# Reviewing a nanobody interface with FliW

The site on the flagellar assembly factor FliW from Fictibacillus poses a mixed chemical problem. Its strands offer hydrophobic side chains and backbone hydrogen-bonding groups, while the surrounding loops carry aromatic rings and charges of both signs. The binder, a 126-residue nanobody, has to accommodate all of these with its CDR2 and CDR3 loops.

Target sequence: MKLKTKFHGEIEMEQSNIITFEHGIPGFEEEREFIILPFEDTPFSILQSVKTAELAFVTTDPFMYFKDYDFTLPDSVVEGLEIKEQQDVFVQVIVTLRDELSKSTANLQAPVVINKVNNQGKQVVLNDRNYTPRHELFAEAAAERGV

Starting binder: QVQLVESGGGLVQAGGSLRLSCAASGRTSSTNAYGWFRQAQGKEREFVATIYVDIGHTYYTNSVKGRFTISRDDATNTVYLQMNSLKPEDTAIYYCAATTALGFSLPIDEEDYDYWGQGTQVTVSS

Here is the predicted structure of the unmutated complex.
């Protein structure tokens, strides 16, 4: 099928690549189908709406930037996504890119959790006080290198 | 740089209507969302509404949903807040805000916005 996208023009895609968010994403509850695309020449990805070409979120693998990032999924989420094993879980976090890249942030409080087996996804709000909606994406790498 | 100037505030009786305007100028082509915030005397500034530039998607705080409408005129780079069925609790200074950030999901916090207007007073009398 053909898909119009925000950053990739019109692309060919397989129905099997669609990730279903049963209740959408918070604030976008009517957007239930997304696909993940590479953000060309960057370490980021794009979570692209299937329905709405201009709706796309920038995402990244949080474990590449935050070595201590760790969380336990609530039982309701595990059951709702039908997760059987930890290796079936794919995690992304939404990134806010700023003009000054050093001020860009990742939402570690609300990871996007996807079951790779059935392509069901959910943005999950964590109860861990160490995680906020705005963690500086490059602060840990800079701190490790600046010493 | 983006400059924002609010207008249209004033005194109105409860149940009445006002339309706020926010004229955006400068590097507005890089702006991805506009928002309205408000601050009542003695309180923290709170989110009211946002609009995404490209898709026109809108989002409202619960206390104004169904009464307020955010909109944008592409030709003039003007953002509006139509406020209907006004209540004394809506009395506040209203601020227009804008962000040039990319990739964000729902910009409901002050930290999501890079540029701010000076505010316009809305006073709703009983």
């Amino acid at each position: 099928m053909k898909l119009k996208t925000k950053f990739h023009g019109e692309i060919e895609m397989e129905q099997s690549n669609i990730i279903t968010f049963e209740h959408g994403i918070p604030g976008f509850e009517e957007e239930r189908e997304f696909i993940i695309l590479p953000f060309e020449d960057t370490p980021f990805s794009i979570l692209q709406s299937v329905k709405t070409a201009e709706l796309a979120f920038v995402t990244t693998d949080p474990f590449m930037y935050f070595k201590d990032y760790d969380f336990t999924l609530p039982d309701s989420v595990v059951e709702g996504l039908e997760i059987k094993e930890q290796q079936d879980v794919f995690v992304q976090v939404i990134v806010t890119l700023r003009d000054e890249l050093s001020k860009s942030t990742a939402n570690l409080q609300a990871p996007v959790v996807i079951n790779k087996v059935n392509n069901q996804g959910k943005q999950v709000v964590l109860n861990d006080r160490n995680y906020t909606p705005r963690h500086e994406l490059f602060a840990e790498a800079a701190a490790e290198r600046g010493v | 740089q983006v400059q924002l100037v609010e207008s249209g505030g004033g005194l109105v009786q409860a149940g009445g209507s006002l339309r706020l305007s926010c004229a955006a100028s400068g590097r507005t082509s890089s702006t991805n969302a506009y928002g309205w915030f408000r601050q009542a005397q003695g309180k923290e500034r709170e989110f009211v509404a946002t609009i995404y530039v490209d898709i026109g998607h809108t989002y409202y705080t619960n206390s104004v949903k169904g009464r307020f409408t955010i909109s944008r005129d592409d030709a003039t780079n003007t953002v509006y807040l139509q406020m209907n069925s006004l209540k004394p609790e809506d009395t506040a200074i209203y601020y227009c805000a804008a962000t040039t950030a990319l990739g964000f999901s729902l910009p409901i916090d002050e930290e999501d916005y890079d540029y701010w207007g000076q505010g316009t007073q809305v006073t709703v009398s009983s």

Numbering is sequential along each chain and follows no antibody scheme. All structures and outcomes are computed, with no laboratory measurement behind them. Each step modifies the current lead, the best design so far, and is compared with it.

## 1. Position 114

Following D to N at position 114 in CDR3, predicted affinity is maintained. The aspartate forms a salt bridge with target R98, whereas the neutral asparagine finds no steady partner. Binder A101 and L102 also lose their packing against target R98 and L97. The salt bridge appears dispensable, but nothing is gained, and D114 stays.

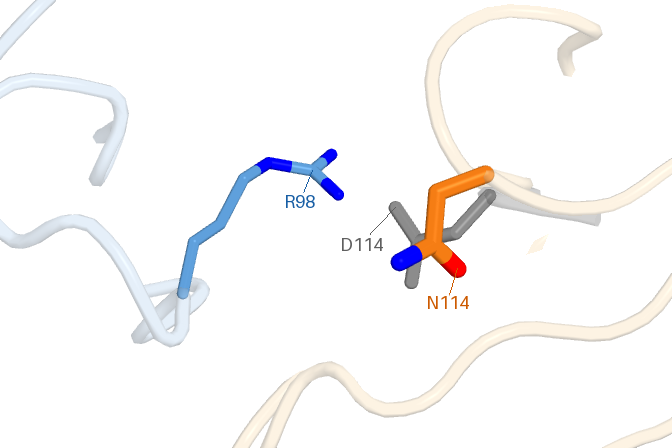
D to N at position 114 near target R98, with the old side chain gray, the new one orange and target residues blue. Only one of the repeated predictions is pictured each time, with dashes for its possible hydrogen bonds; the text goes by what most predictions agree on, which may be fewer bonds.

## 2. Positions 104 and 109

The variant with F to H at position 104 and D to Q at position 109 is predicted to destabilize binding. The histidine leaves target T96 for K6, F57 and a hydrogen bond to the A56 backbone. The glutamine still rests against target R134 but cannot keep the salt bridge. Binder G103 and S105 lose their strand contacts too. Either substitution could be responsible, and neither is kept.

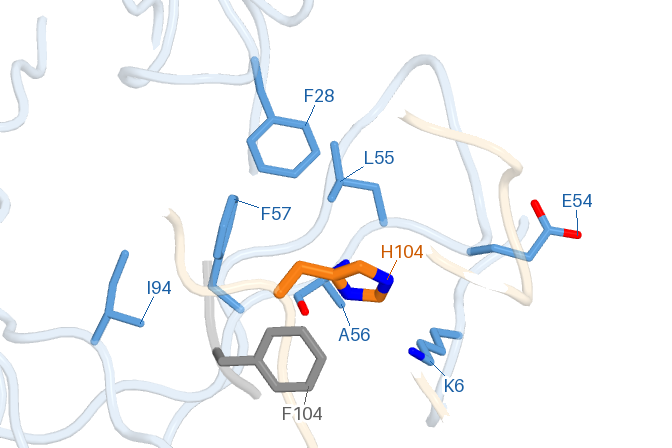
F to H at position 104, with target residues including K6, A56 and F57.

## 3. Positions 55 and 102

When I to L at position 55 and L to D at position 102 are modeled, the complex is destabilized. In CDR2, leucine touches target E54 and L55 just as isoleucine does. At 102, aspartate keeps the backbone hydrogen bond with target L97 but trades packing on F7 and L97 for a salt bridge with K6, which binder D54 loses. Swapping hydrophobic contact for a borrowed charge partner is the likelier cost. Both are dropped.

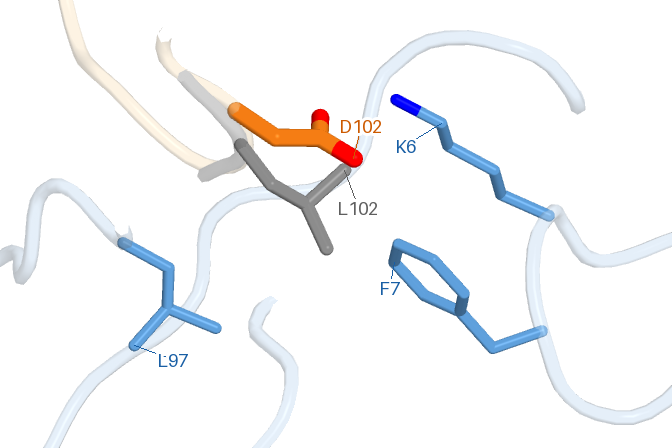
L to D at position 102, with target K6, F7 and L97.

## 4. Positions 101 and 103

A to V at position 101 with G to D at position 103 renders the binder far less sticky in the prediction. In the current lead, binder A101 lies against target R98, and G103 makes a backbone hydrogen bond with target V58. The variant cannot be placed reliably, so crowding near the strand is only a plausible explanation. The lead stands.

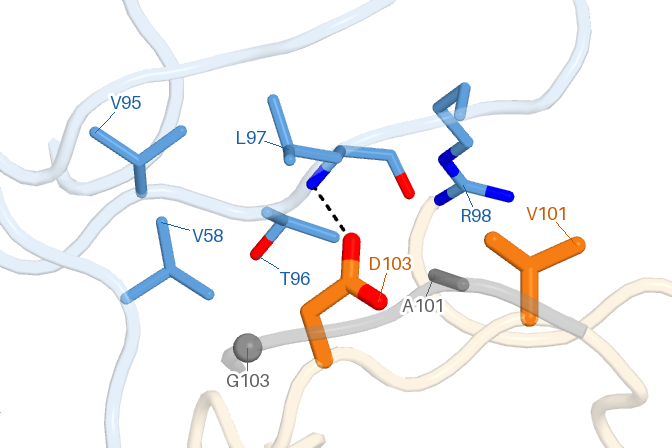
A to V at position 101 and G to D at position 103, with target V58 and V95 through R98.

## 5. Positions 100 and 103

Once T to R at position 100 and G to S at position 103 are made, the modeled interaction is undermined. Arginine turns a hydrogen bond with target D99 into a salt bridge. Serine touches target F57 and hydrogen bonds with V58, V95 and T96. However, binder D54, A101 and S105 lose contact with target K6, R98 and F57, respectively. The new bonds seem to come with an unfavorable rearrangement, and the pair is discarded.

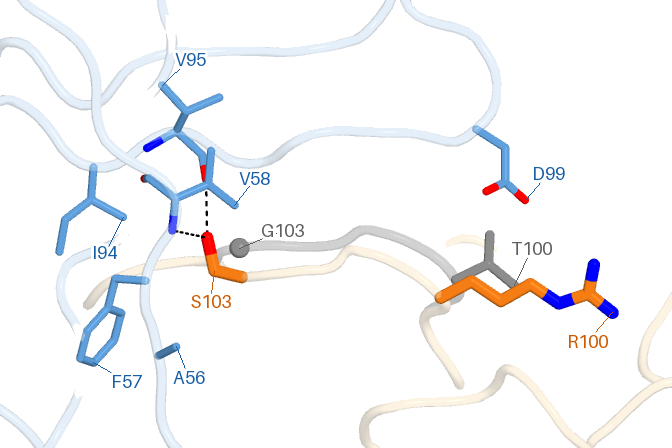
T to R at position 100 and G to S at position 103, with target residues including F57, V58, V95 and D99.

## 6. Positions 52 and 54

Predicted affinity falls sharply following Y to S at position 52 and D to Q at position 54. These remove the ring that lies against target F28 and the charge that pairs with target K6. No dependable binding geometry emerges to separate the two effects, and CDR2 stays as it is.

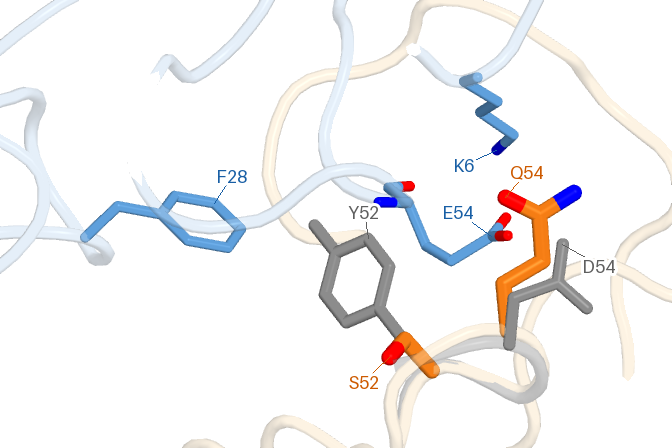
Y to S at position 52 and D to Q at position 54, overlaid on the earlier pose with target K6, F28 and E54.

## 7. Position 54

On its own, D to L at position 54 is computed to be destabilizing. Leucine gives up the salt bridge with target K6 and settles against target E54. A nonpolar contact with a charged residue is apparently a poor replacement for the ion pair, so the binder keeps D54.

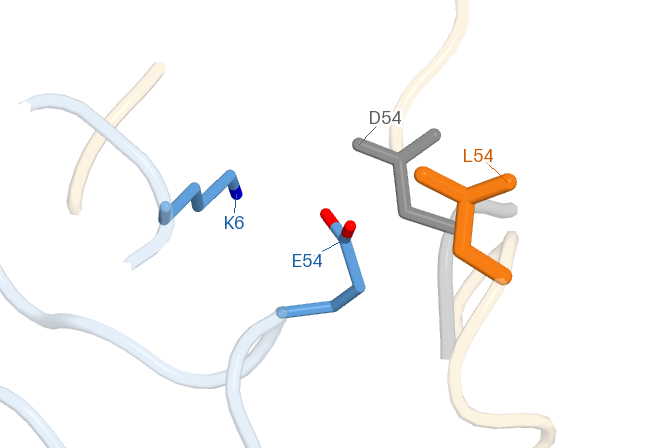
D to L at position 54, with target K6 and E54.

## 8. Positions 57 and 112

Modeling H to V at position 57 with D to W at position 112 greatly destabilizes the complex. Binder H57 hydrogen bonds to the target G27 backbone and touches F28, while D112 pairs with target R134. The replacements can make neither that hydrogen bond nor that salt bridge, although the variant's placement is too uncertain to show which matters. Both are rejected.

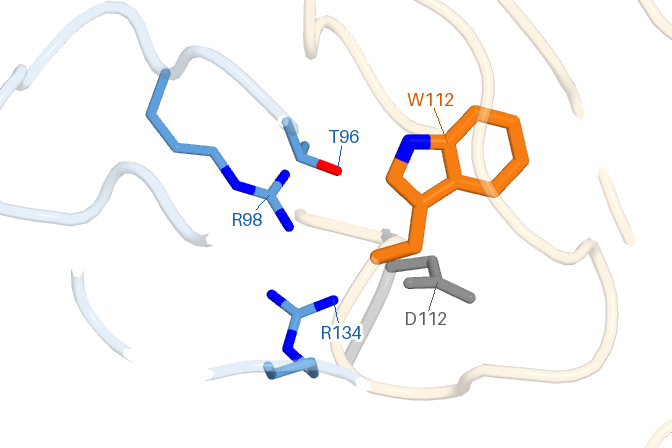
D to W at position 112, with target T96, R98 and R134.

## 9. Positions 101 and 112

A to Y at position 101 with D to W at position 112 leaves the binder much less sticky, by prediction. Large rings replace a methyl group beside target R98 and a carboxylate beside target R134, and no reliable complex results. Tryptophan at 112 is common to this step and the previous one, which makes it suspect without isolating it. The lead is unchanged.

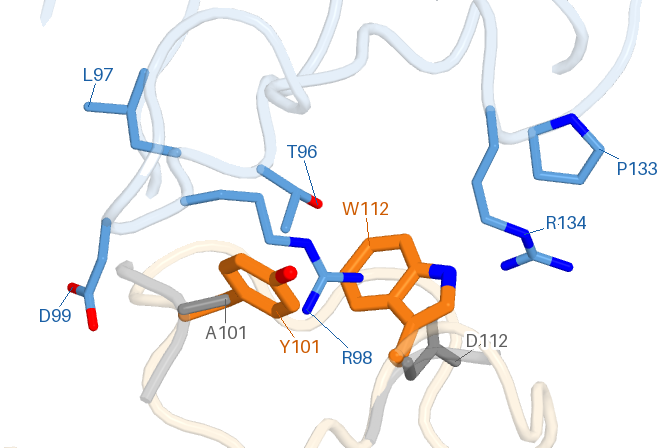
A to Y at position 101 and D to W at position 112, overlaid on the earlier pose with target residues including R98 and R134.

## 10. Position 104

With F to I at position 104, the predicted interaction weakens. Isoleucine still contacts target T96, but binder G103 loses its backbone hydrogen bond with target V58, as it does in step 2. A new salt bridge between binder R27 and target D99 does not compensate. The phenyl ring may help seat the neighboring backbone, and F104 is retained.

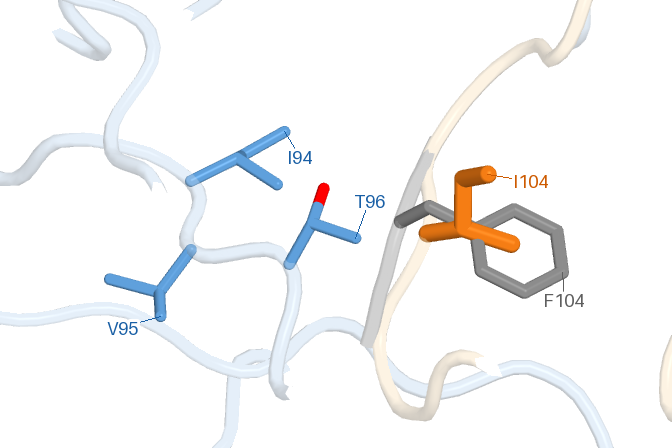
F to I at position 104, with target I94, V95 and T96.

## 11. Position 105

Predicted affinity holds steady following S to A at position 105. Alanine sits against target F57 and I94 just as serine does, suggesting that the hydroxyl adds little on this hydrophobic patch. The substitution is not adopted.

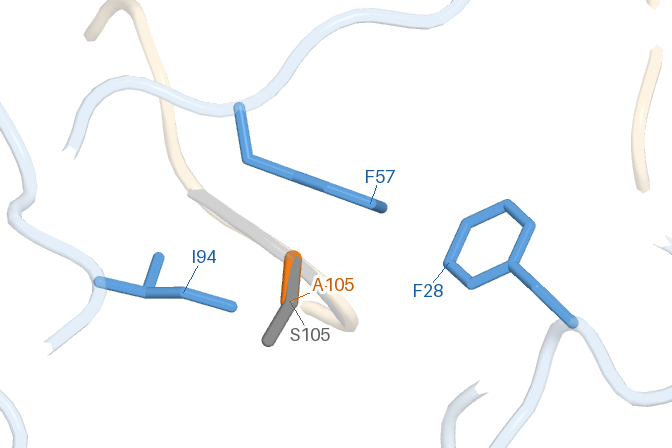
S to A at position 105, with target F28, F57 and I94.

## 12. Positions 55 and 105

The combination of I to V at position 55 and S to G at position 105 is predicted to stabilize binding. Valine keeps contact with target E54 but not target L55, and glycine only grazes target F57 and I94. Reduced contact does not explain the gain, though smaller residues may let the loops settle more easily. Both substitutions enter the current lead, with the credit unassigned.

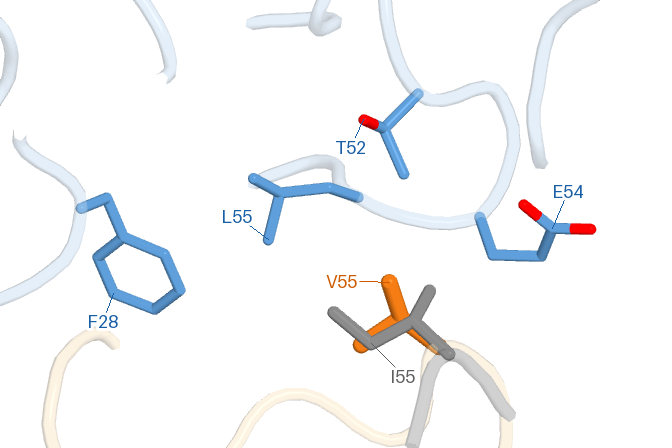
I to V at position 55, with target F28, T52, E54 and L55.

## 13. Positions 52 and 102

When Y to D at position 52 and L to M at position 102 are modeled, the complex is strongly destabilized. Aspartate loses the tyrosine's contact with target F28 and finds no lasting alternative. Leucine in the current lead touches target F7, F39 and L97, whereas methionine here keeps only the F7 packing and the L97 backbone hydrogen bond. The pair is set aside.

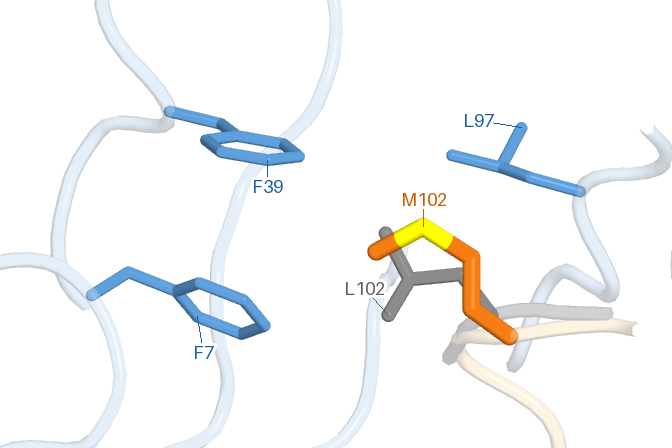
L to M at position 102, with target F7, F39 and L97.

## 14. Position 102

L to M at position 102 alone makes the binder stickier in the prediction. Methionine retains leucine's contacts with target F7, F39 and L97, including the backbone hydrogen bond. The contacts therefore give no reason for the gain, although a flexible, unbranched chain may fit better. This points to the aspartate at 52 as the problem in step 13. M102 joins the current lead.

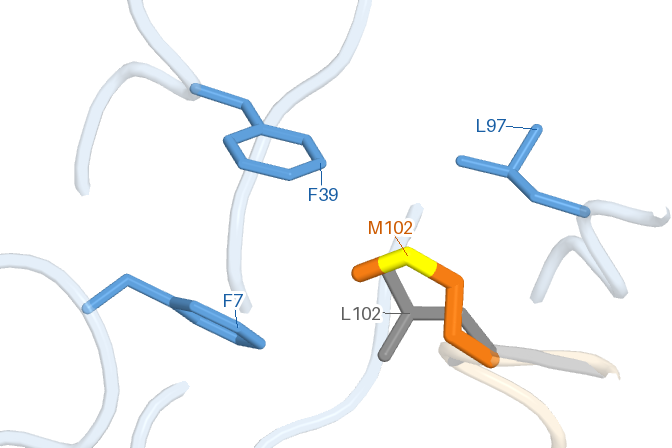
L to M at position 102 as a single substitution, with target F7, F39 and L97.

## 15. Positions 101 and 103

Once A to L at position 101 and G to R at position 103 are made, the predicted interaction is severely undermined. As in step 4, both small residues grow, at their contacts with target R98 and V58, and the binder cannot be positioned with confidence. Bulk seems poorly tolerated at one or both positions, so A101 and G103 stay.

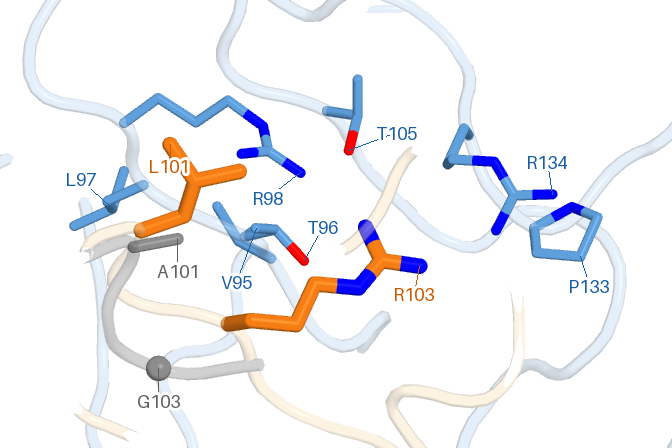
A to L at position 101 and G to R at position 103, overlaid on the earlier pose with target residues including V95 through R98.

## 16. Positions 102 and 105

Following M to Y at position 102 and G to S at position 105, computed affinity is about the same. Tyrosine keeps target F7 and the L97 backbone bond, trading F39 and L97 packing for K6, V58 and a hydrogen bond to the A56 backbone. Serine hydrogen bonds to target N107. Binder F104 moves from target T96 to F28, L55 and F57, while G103 loses its bond to target V58. Gains and losses seem to cancel, and the lead stands.

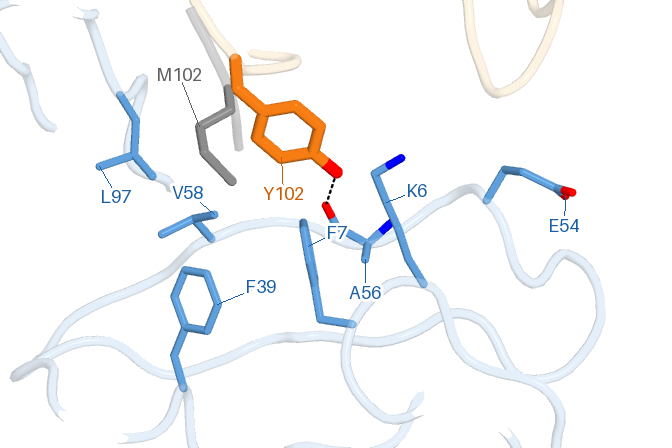
M to Y at position 102, with target residues including K6, F7, A56, V58 and L97.

## 17. Positions 107 and 110

P to V at position 107 with E to P at position 110 is predicted to be stabilizing. Neither CDR3 position steadily touches the target before or after, and a few contacts elsewhere disappear, including binder M102 with target F39. Contacts cannot account for the gain, but relocating a proline may favor the loop's bound shape. Both are carried forward.

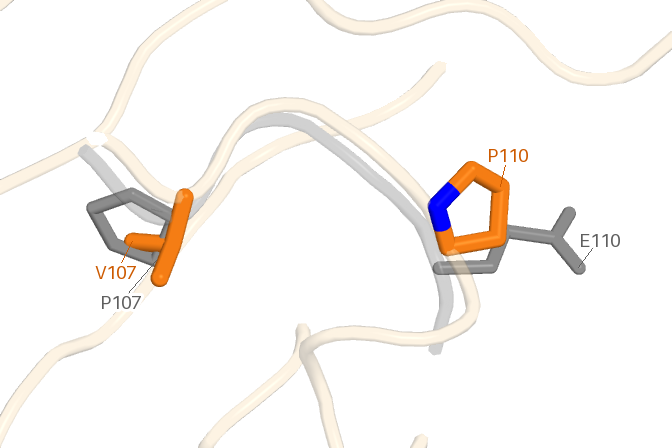
P to V at position 107 and E to P at position 110, with no target residue close enough to be drawn.

## 18. Position 52

Modeling Y to P at position 52 destabilizes the complex severely. Proline removes the aromatic ring that meets target F28 and constrains the CDR2 backbone, and no trustworthy pose is found. Together with steps 6 and 13, this suggests that the tyrosine is important. It stays.

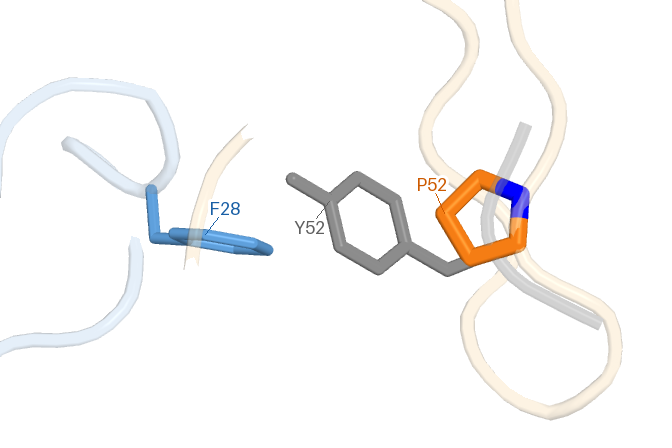
Y to P at position 52, with target F28.

## The resulting design and what FliW asks for

The best design is the lead from step 17, carrying V55, M102, G105, V107 and P110. It is predicted to bind far better than the starting nanobody, with a confidently modeled interface.

Final binder: QVQLVESGGGLVQAGGSLRLSCAASGRTSSTNAYGWFRQAQGKEREFVATIYVDVGHTYYTNSVKGRFTISRDDATNTVYLQMNSLKPEDTAIYYCAATTAMGFGLVIDPEDYDYWGQGTQVTVSS

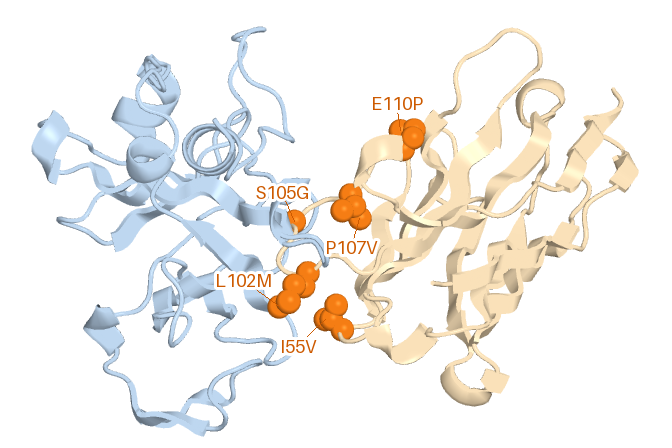
The final complex, with the target pale blue, the binder pale orange and side chains that differ from the start as orange spheres.

In CDR2, the predictions favor tyrosine at 52 against target F28 and an acid at 54 paired with target K6. Binder H57 and Y59 complete the contact around target G27, though neither is tested alone.

In CDR3, they favor a hydrophobic residue at 102 against target F7 and L97, with methionine ahead of leucine, followed by G103 bonding to the target V58 backbone and F104 resting on target T96. Binder D109 and D112 pair with target R134 and are worth keeping, on evidence from combined substitutions only. The salt bridge from binder D114 to target R98 looks optional. V55 with G105, and V107 with P110, are supported as pairs.

The predictions argue against replacing Y52 or F104, removing the charge at 54, placing an acid at 102 or tryptophan at 112, and enlarging 101 and 103 together. New polar contacts deserve caution when they displace existing ones, since the favored changes here add no new bond at the substituted positions.